An acidic surface poses a particular problem for a binder: carboxylates are costly to pull out of water unless they find polar partners, while the nonpolar patches between them need a close fit. This site, on a DUF3848 domain-containing protein from Aneurinibacillus, has both features, and the starting design is a 73-residue minibinder. All structures and outcomes here are computed predictions that have not been checked by experiment.

Target sequence: MNKEQIRGFLDKARHAIFLGEELKEGTKPKTQEEYLELYETRVERDPLRETALLKEAITPLLSLYKEKWRYDNRAAELMTGNSLPEPEDEEGWLLEVYDEIMNTDTEEEWEYFVARFTS

Starting binder: RRRRRRRFNRFFSRVLSDEDIDRIDAVIRSHEEGGASARAIHLARKVLKVLAHHGQANVDEIIRVVARVLRFL

The predicted pose of the binder on its target:
């Protein structure tokens, strides 16, 4: 899987989380800040559809995500003396991905998140 | 501020309220606005999740640890 494919899946995941829609060919928000602004003004939510779109977008990357999550867990353990238990199932892993993307504040943080998959 | 959504996190602390977590997150965001790197922000949020999961109740101590991560990364 090349870097363009990875970014494509991550762009779809971000779009699903913040806008609740399938990302299609054409115009998308330019920055994480823009996604957050649009998300804050959004009134209609469909959590089942959003979850399905997120799952479809991120499933090709879950193995990579788990590896990076485990690396981060070890780093946190070195800093604090404690670690987090691994999610028990795919739904738990999707919640971890969702939480990480939802907590991204700036385009610089988004690019760091993407870089973890492509480097 | 313009960000009013709850974080969705299966590892929420049983001793920290949503307000406590939001207060700590606001500290992280203030460092972000002050130029903290994306890597530092990422690890600070992971550290917060770990401390919260393991029952740290002292919000000021969590803030000190999180701020230390933000300063050194």
């Amino acid at each position: 899987m090349n870097k363009e494919q990875i970014r494509g899946f991550l762009d779809k995941a971000r779009h699903a989380i913040f806008l609740g829609e399938e990302l299609k060919e054409g115009t998308k928000p330019k920055t994480q800040e823009e996604y957050l602004e649009l998300y804050e003004t959004r009134v209609e939510r469909d959590p089942l559809r959003e979850t399905a779109l997120l799952k479809e977008a991120i499933t090709p990357l879950l193995s990579l995500y788990k590896e990076k999550w485990r690396y981060d867990n070890r780093a946190a353990e070195l800093m604090t003396g404690n670690s987090l238990p691994e999610p028990e199932d795919e739904e738990g892993w999707l919640l971890e991905v969702y939480d990480e993307i939802m907590n991204t504040d700036t385009e610089e943080e988004w690019e760091y998140f993407v870089a973890r998959f492509t480097s | 501020r313009r960000r009013r959504r709850r974080r969705f996190n299966r590892f929420f602390s049983r001793v920290l309220s949503d307000e406590d977590i939001d207060r700590i997150d606001a500290v992280i965001r203030s460092h972000e606005e002050g130029g903290a790197s994306a890597r530092a922000i990422h690890l600070a949020r992971k550290v917060l999740k770990v401390l919260a999961h393991h029952g740290q109740a002292n919000v000021d101590e969590i803030i000190r640890v999180v701020a230390r991560v933000l300063r050194f990364l």

Each variant is made from, and compared with, the parent sequence, meaning the best design so far. Mutations are always in the binder.

## Variant 1: Arg45Lys

Arg45Lys is predicted to outperform the parent sequence and is carried forward. In helix 3, lysine keeps arginine's salt bridges to target Asp105 and Glu109 and its hydrogen bond to the Asn103 backbone. Binder His42 and Arg68 gain hydrogen bonds to target Arg116 and the Met79 backbone, respectively. Target Asp105 loses a salt bridge with binder Arg29 but also a repulsive approach from binder Glu32. The slimmer cation may let the surrounding interface settle better.

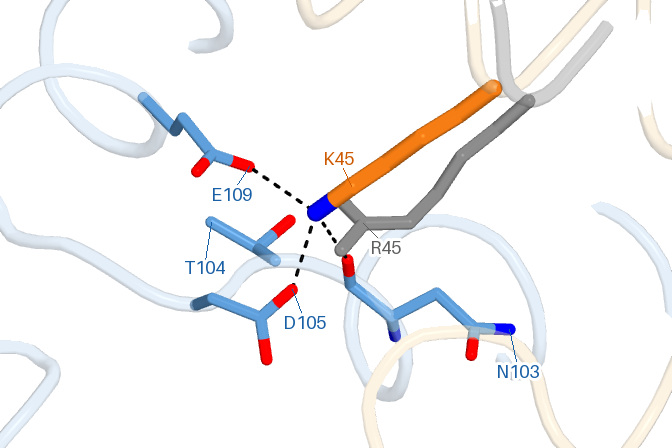
Arg45Lys, with the old side chain in gray, the new one in orange, and target Asn103, Asp105 and Glu109 in blue. These views use one predicted model apiece and draw its polar contacts as dashes; a bond that most other predictions lack is treated as absent in the text.

## Variant 2: Arg6Lys and Val50Met

After Arg6Lys and Val50Met, the binder is expected to bind more loosely. Loop position 6 has no lasting contact with either side chain. In helix 3, Met50 keeps valine's contacts with target Asn82, Ser83 and Leu84 and reaches Ala76, but binder Leu51 leaves target Thr80. Crowding by methionine is plausible, though neither mutation is tested alone.

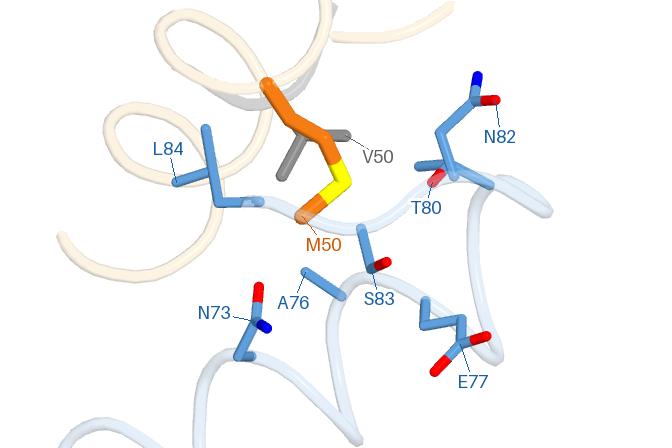
Val50Met beside target Ala76, Thr80, Asn82 and Leu84.

## Variant 3: Leu43Val and His53Arg

The variant with Leu43Val and His53Arg shows essentially unchanged predicted binding. Both helix 3 positions keep their partners: target Met79 for Val43, and target Leu84 and Pro85 for Arg53. Arginine's aliphatic stem may stand in for the histidine ring. Neither mutation is kept.

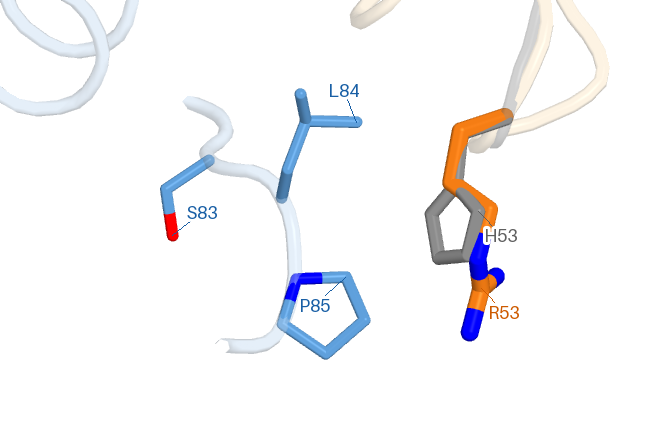
His53Arg beside target Ser83, Leu84 and Pro85.

## Variant 4: Arg4Val

The modelled grip of the Arg4Val variant neither tightens nor loosens. Valine gives up the N-terminal loop's salt bridge to target Glu40, while binder Lys46 gains one to target Glu100. Either the exchange balances out or the loop's bridge is worth little.

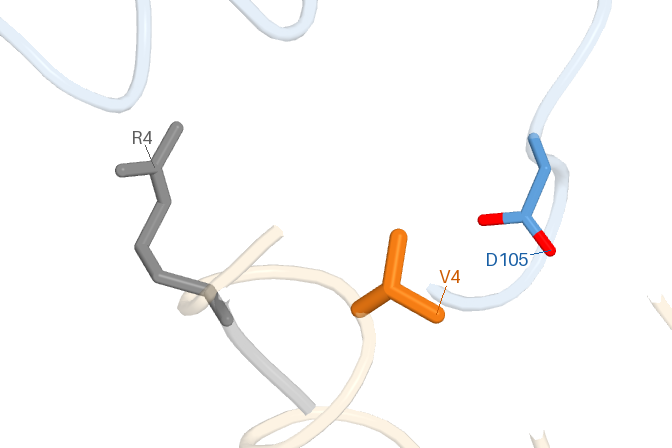
Arg4Val with target Asp105, the old binder overlaid on the new pose.

## Variant 5: Leu43Asn

Incorporating Leu43Asn is not expected to alter affinity. Asparagine still rests against target Met79, although binder Lys46, Val47 and Val50 each shed some packing. Leucine's hydrophobicity seems dispensable here.

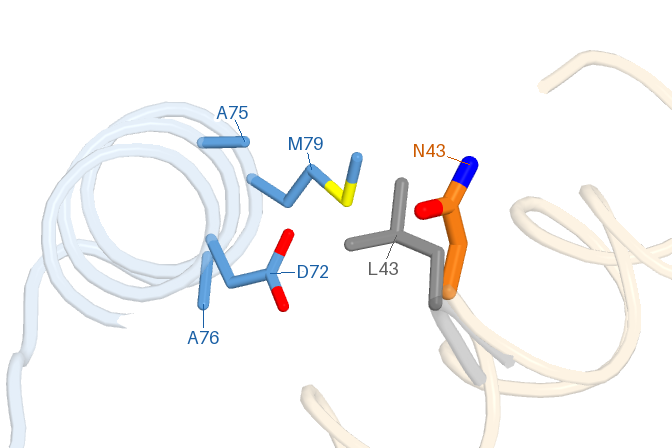
Leu43Asn among target Asp72, Ala75, Ala76 and Met79.

## Variant 6: Val47Trp

Val47Trp is predicted to underperform the parent sequence by a wide margin. Valine, in the middle of helix 3, fits against target Ala76 and Thr80, whereas tryptophan lies against Met79 and Thr80. Binder His42 and Leu51 lose packing with target Asp72 and Thr80, and binder Glu32 again nears target Asp105. The indole is probably too large for this space and shifts the helix.

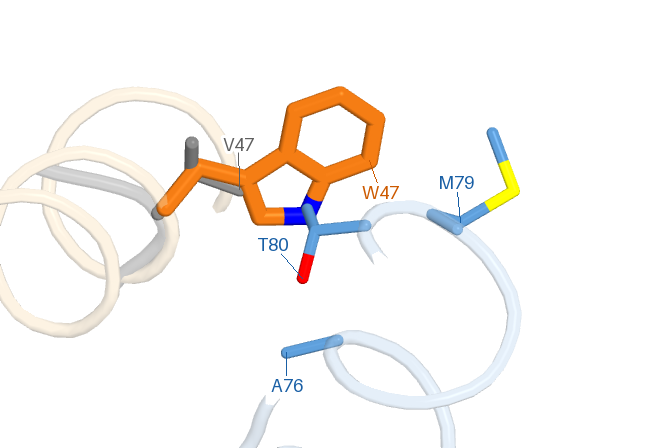
Val47Trp beside target Ala76, Met79 and Thr80.

## Variant 7: Lys45Asn

With Lys45Asn, the binder is expected to bind less tightly. The short, neutral amide only grazes target Asn103, losing the hydrogen bond to its backbone and the salt bridges to target Asp105 and Glu109. This acidic cluster appears to need both reach and positive charge.

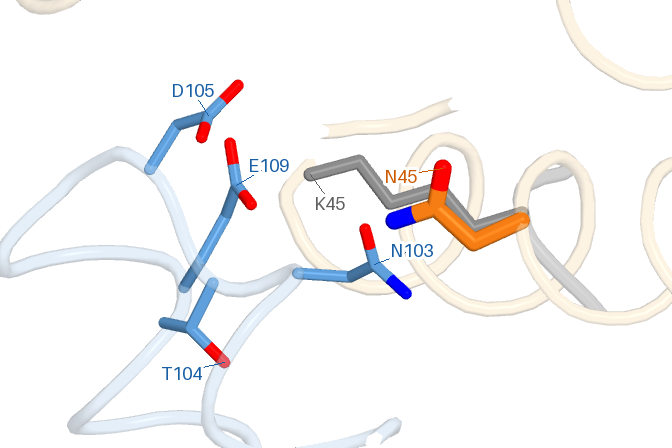
Lys45Asn facing target Asn103, Asp105 and Glu109.

## Variant 8: Arg6Val and Arg7His

Arg6Val with Arg7His leaves computed binding about the same. Val6 brushes target Asn103, and position 7 trades contact with target Asp105 for packing against Met102 and Asn103 and hydrogen bonds to Asp99 and Asn103. Lost packing at binder Phe11 and Ala38 may offset these gains in the loop.

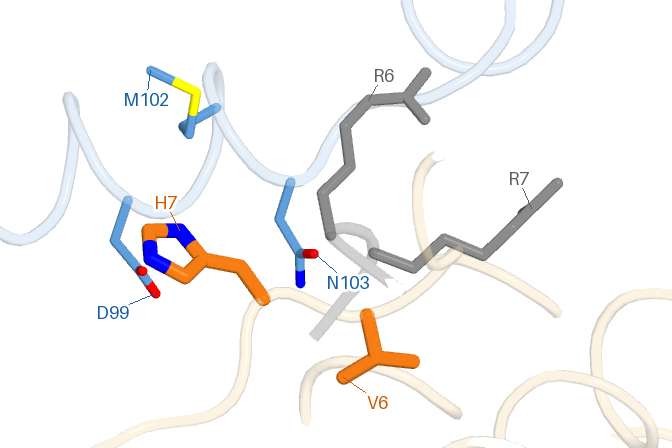
Arg7His and Arg6Val near target Asp99, Met102 and Asn103, the old binder overlaid on the new pose.

## Variant 9: Arg6Tyr

The predicted hold of the Arg6Tyr variant stays level. Arginine has no settled partner and tyrosine only skims target Asp105, so the ring probably buries too little surface to matter.

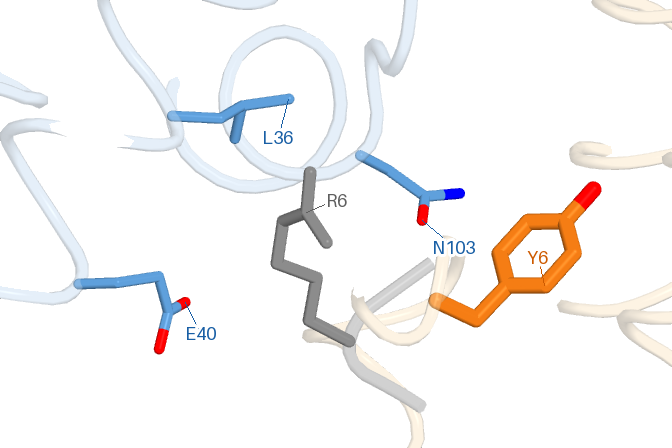
Arg6Tyr with target Leu36, Glu40 and Asn103.

## Variant 10: Arg4Asn and Val65Thr

Introducing Arg4Asn and Val65Thr has no clear effect on predicted affinity. Asn4 replaces the salt bridge to target Glu40 with hydrogen bonds to the target's own Arg45 and the backbone of its Tyr39 and Arg42. In helix 4, Thr65 is as marginal to target Thr80 as valine is. Exchanging polar contacts on a loop may bring little net gain because water competes for them.

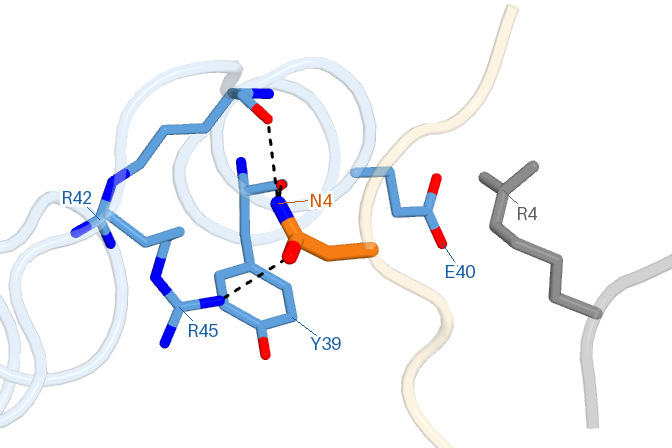
Arg4Asn among target Tyr39, Glu40, Arg42 and Arg45.

## Variant 11: Glu32Arg and Leu43Tyr

Together, Glu32Arg and Leu43Tyr are predicted to outperform the parent sequence, and both join Arg45Lys in it. In helix 2, Glu32 sits near the like charge of target Glu109, whereas Arg32 forms salt bridges with target Asp105 and Glu109 and lies against Thr106. Tyr43 retains target Met79, adds packing with Asp72 and Ala75, and hydrogen-bonds to Asp72. Binder Lys46 also gains salt bridges to target Asp72 and Glu100.

Reversing the charge turns repulsion into attraction, while tyrosine offers a ring to the nonpolar patch and a hydroxyl to the acid beside it. Either could explain the gain, and this variant does not separate them.

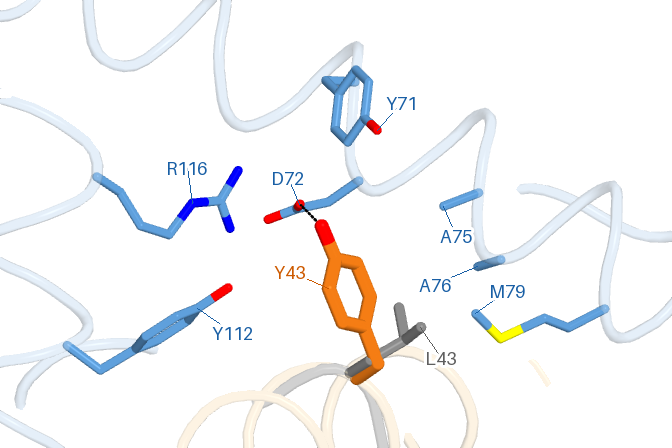
Leu43Tyr among target Asp72, Ala75 and Met79.

## Variant 12: Arg7Ser

After Arg7Ser, the binder is expected to bind as before. The loop's backbone hydrogen bond to target Asn103 fades to a glancing contact, which suggests that it contributes little.

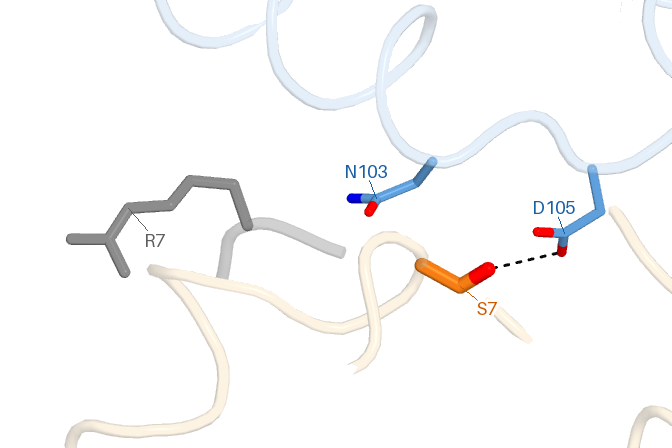
Arg7Ser near target Asn103 and Asp105, the old binder overlaid on the new pose.

## Variant 13: Val50Phe

The Val50Phe variant shows reduced predicted binding. The ring keeps target Leu84 and reaches Asn73 and Ala76, but leaves Asn82. Target Asp99 loses its salt bridge with binder Lys49 and pairs with binder Arg10 instead. As with methionine, extra bulk here may disturb the seating of helix 3 despite touching more of the target.

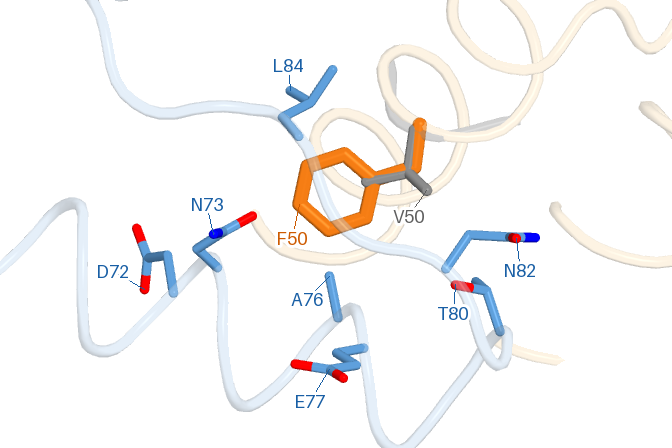
Val50Phe among target Asn73, Ala76, Asn82 and Leu84.

## Variant 14: Ser13Arg

The computed grip of the Ser13Arg variant is neither firmer nor weaker. Neither side chain at this helix 1 position engages the target, and a new salt bridge from binder Arg7 to target Asp105 brings no evident benefit.

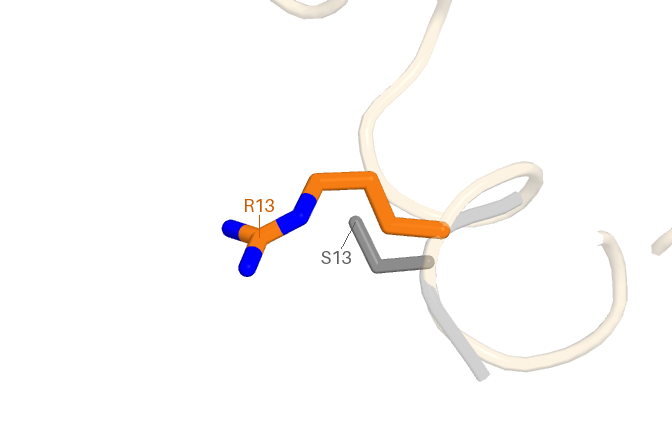
Ser13Arg, with no target residue near enough to draw.

## Variant 15: Asn9Ser

Incorporating Asn9Ser is expected to leave affinity much as it is. Asparagine lightly contacts target Asp99, and serine does the same with Asp99 and Asn103, so this loop position remains peripheral.

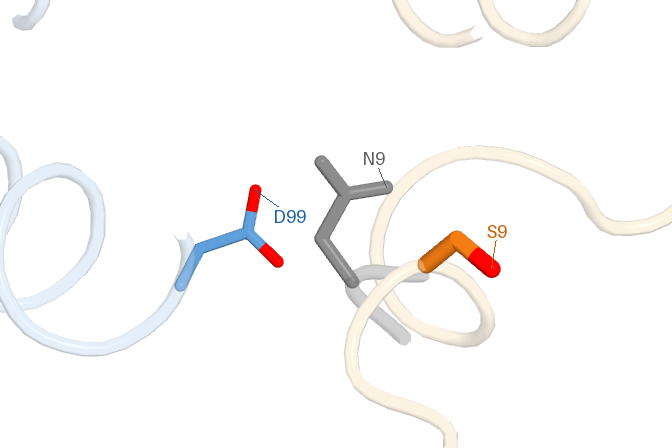
Asn9Ser near target Asp99.

## Variant 16: Ala38Pro

Ala38Pro is predicted to match the parent sequence. Proline sits against target Glu108, Glu109 and Tyr112 just as alanine does. It is probably tolerated because it lies near the start of helix 3, where a backbone NH is not needed for helical hydrogen bonding.

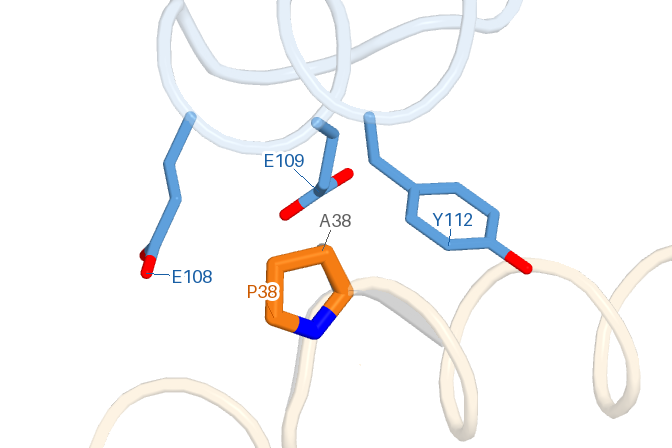
Ala38Pro beside target Glu108, Glu109 and Tyr112.

## Variant 17: Asp22Glu

With Asp22Glu, the binder is expected to bind about as tightly as before. This helix 2 position keeps its charge and stays out of the interface. Binder Arg7 picks up contacts, again without apparent benefit.

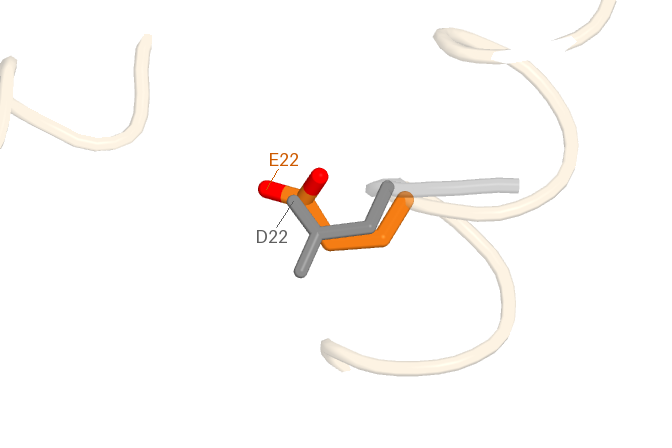
Asp22Glu, with no target residue within drawing range.

## Variant 18: Ser30Arg

The Ser30Arg variant shows no real change in modelled binding. Unlike position 32 on the same helix, position 30 finds no target partner, suggesting that added positive charge has to reach an acid to help.

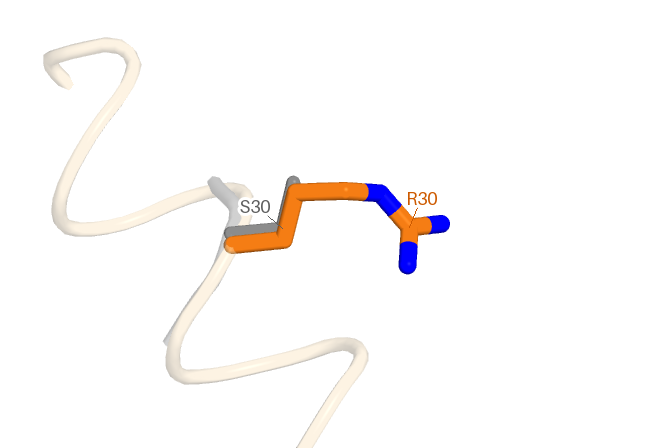
Ser30Arg, with no target residue close enough to show.

## Variant 19: Arg4Val and Lys46Arg

With Arg4Val and Lys46Arg, the predicted grip neither tightens nor loosens. Val4 drops a faint contact with target Glu40. In helix 3, Arg46 preserves the salt bridges to target Asp72 and Glu100 and adds packing against Trp69, while binder Lys49 loses its bridge to target Asp99. Either cation seems to serve at position 46.

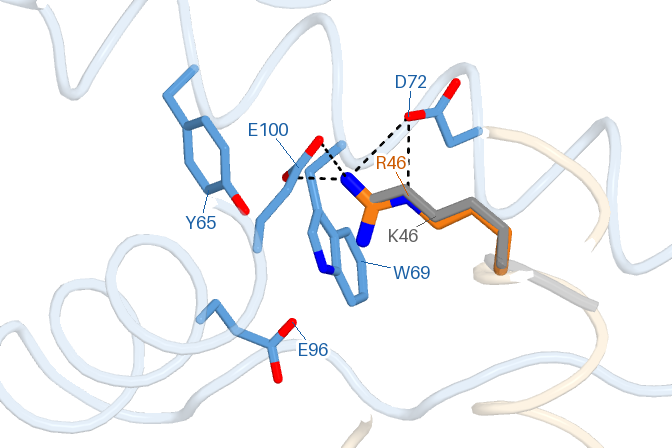
Lys46Arg among target Trp69, Asp72 and Glu100.

## The resulting design

The best design is variant 11, which carries Glu32Arg, Leu43Tyr and Arg45Lys. It is predicted to be far better than the starting binder, and its interface is modelled with confidence.

Final binder: RRRRRRRFNRFFSRVLSDEDIDRIDAVIRSHREGGASARAIHYAKKVLKVLAHHGQANVDEIIRVVARVLRFL

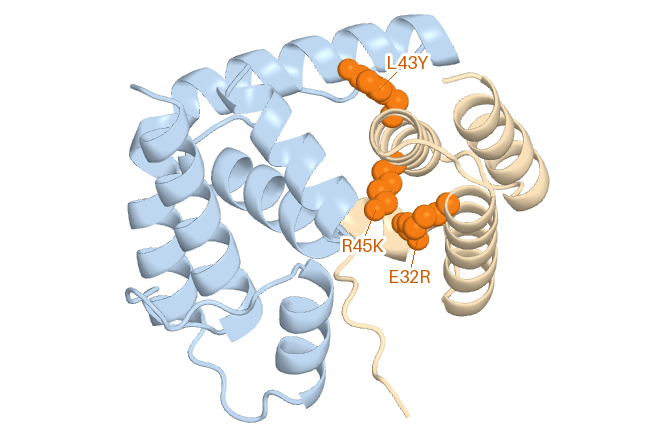
The final complex, with the target in pale blue, the binder in pale orange and the side chains that differ from the start as orange spheres.

## What this target wants

The predictions favor a helix that presents long cations directly to the target's acids, supported by a neighboring helix. Binder Lys45 and Arg32 share target Asp105 and Glu109, binder Lys46 meets target Asp72 and Glu100, and binder Lys49 meets target Glu96 and Asp99. At position 45, lysine is preferred to both arginine and asparagine. Polar aromatics suit the area around target Asp72, where binder His42 and Tyr43 both pack and hydrogen-bond, although the benefit of Tyr43 is seen only together with Arg32.

Compact side chains are favored where helix 3 lies close to the target: alanine or proline at binder position 38, and valine at 47 and 50, facing the target's stretch from Met79 to Leu84. Binder His53 and His54 extend this contact along the target's loop, while changes in the binder's N-terminal loop or away from the interface make little difference. The predictions argue against bulk at position 50 and especially 47, a short neutral residue at 45, and probably an acid at 32.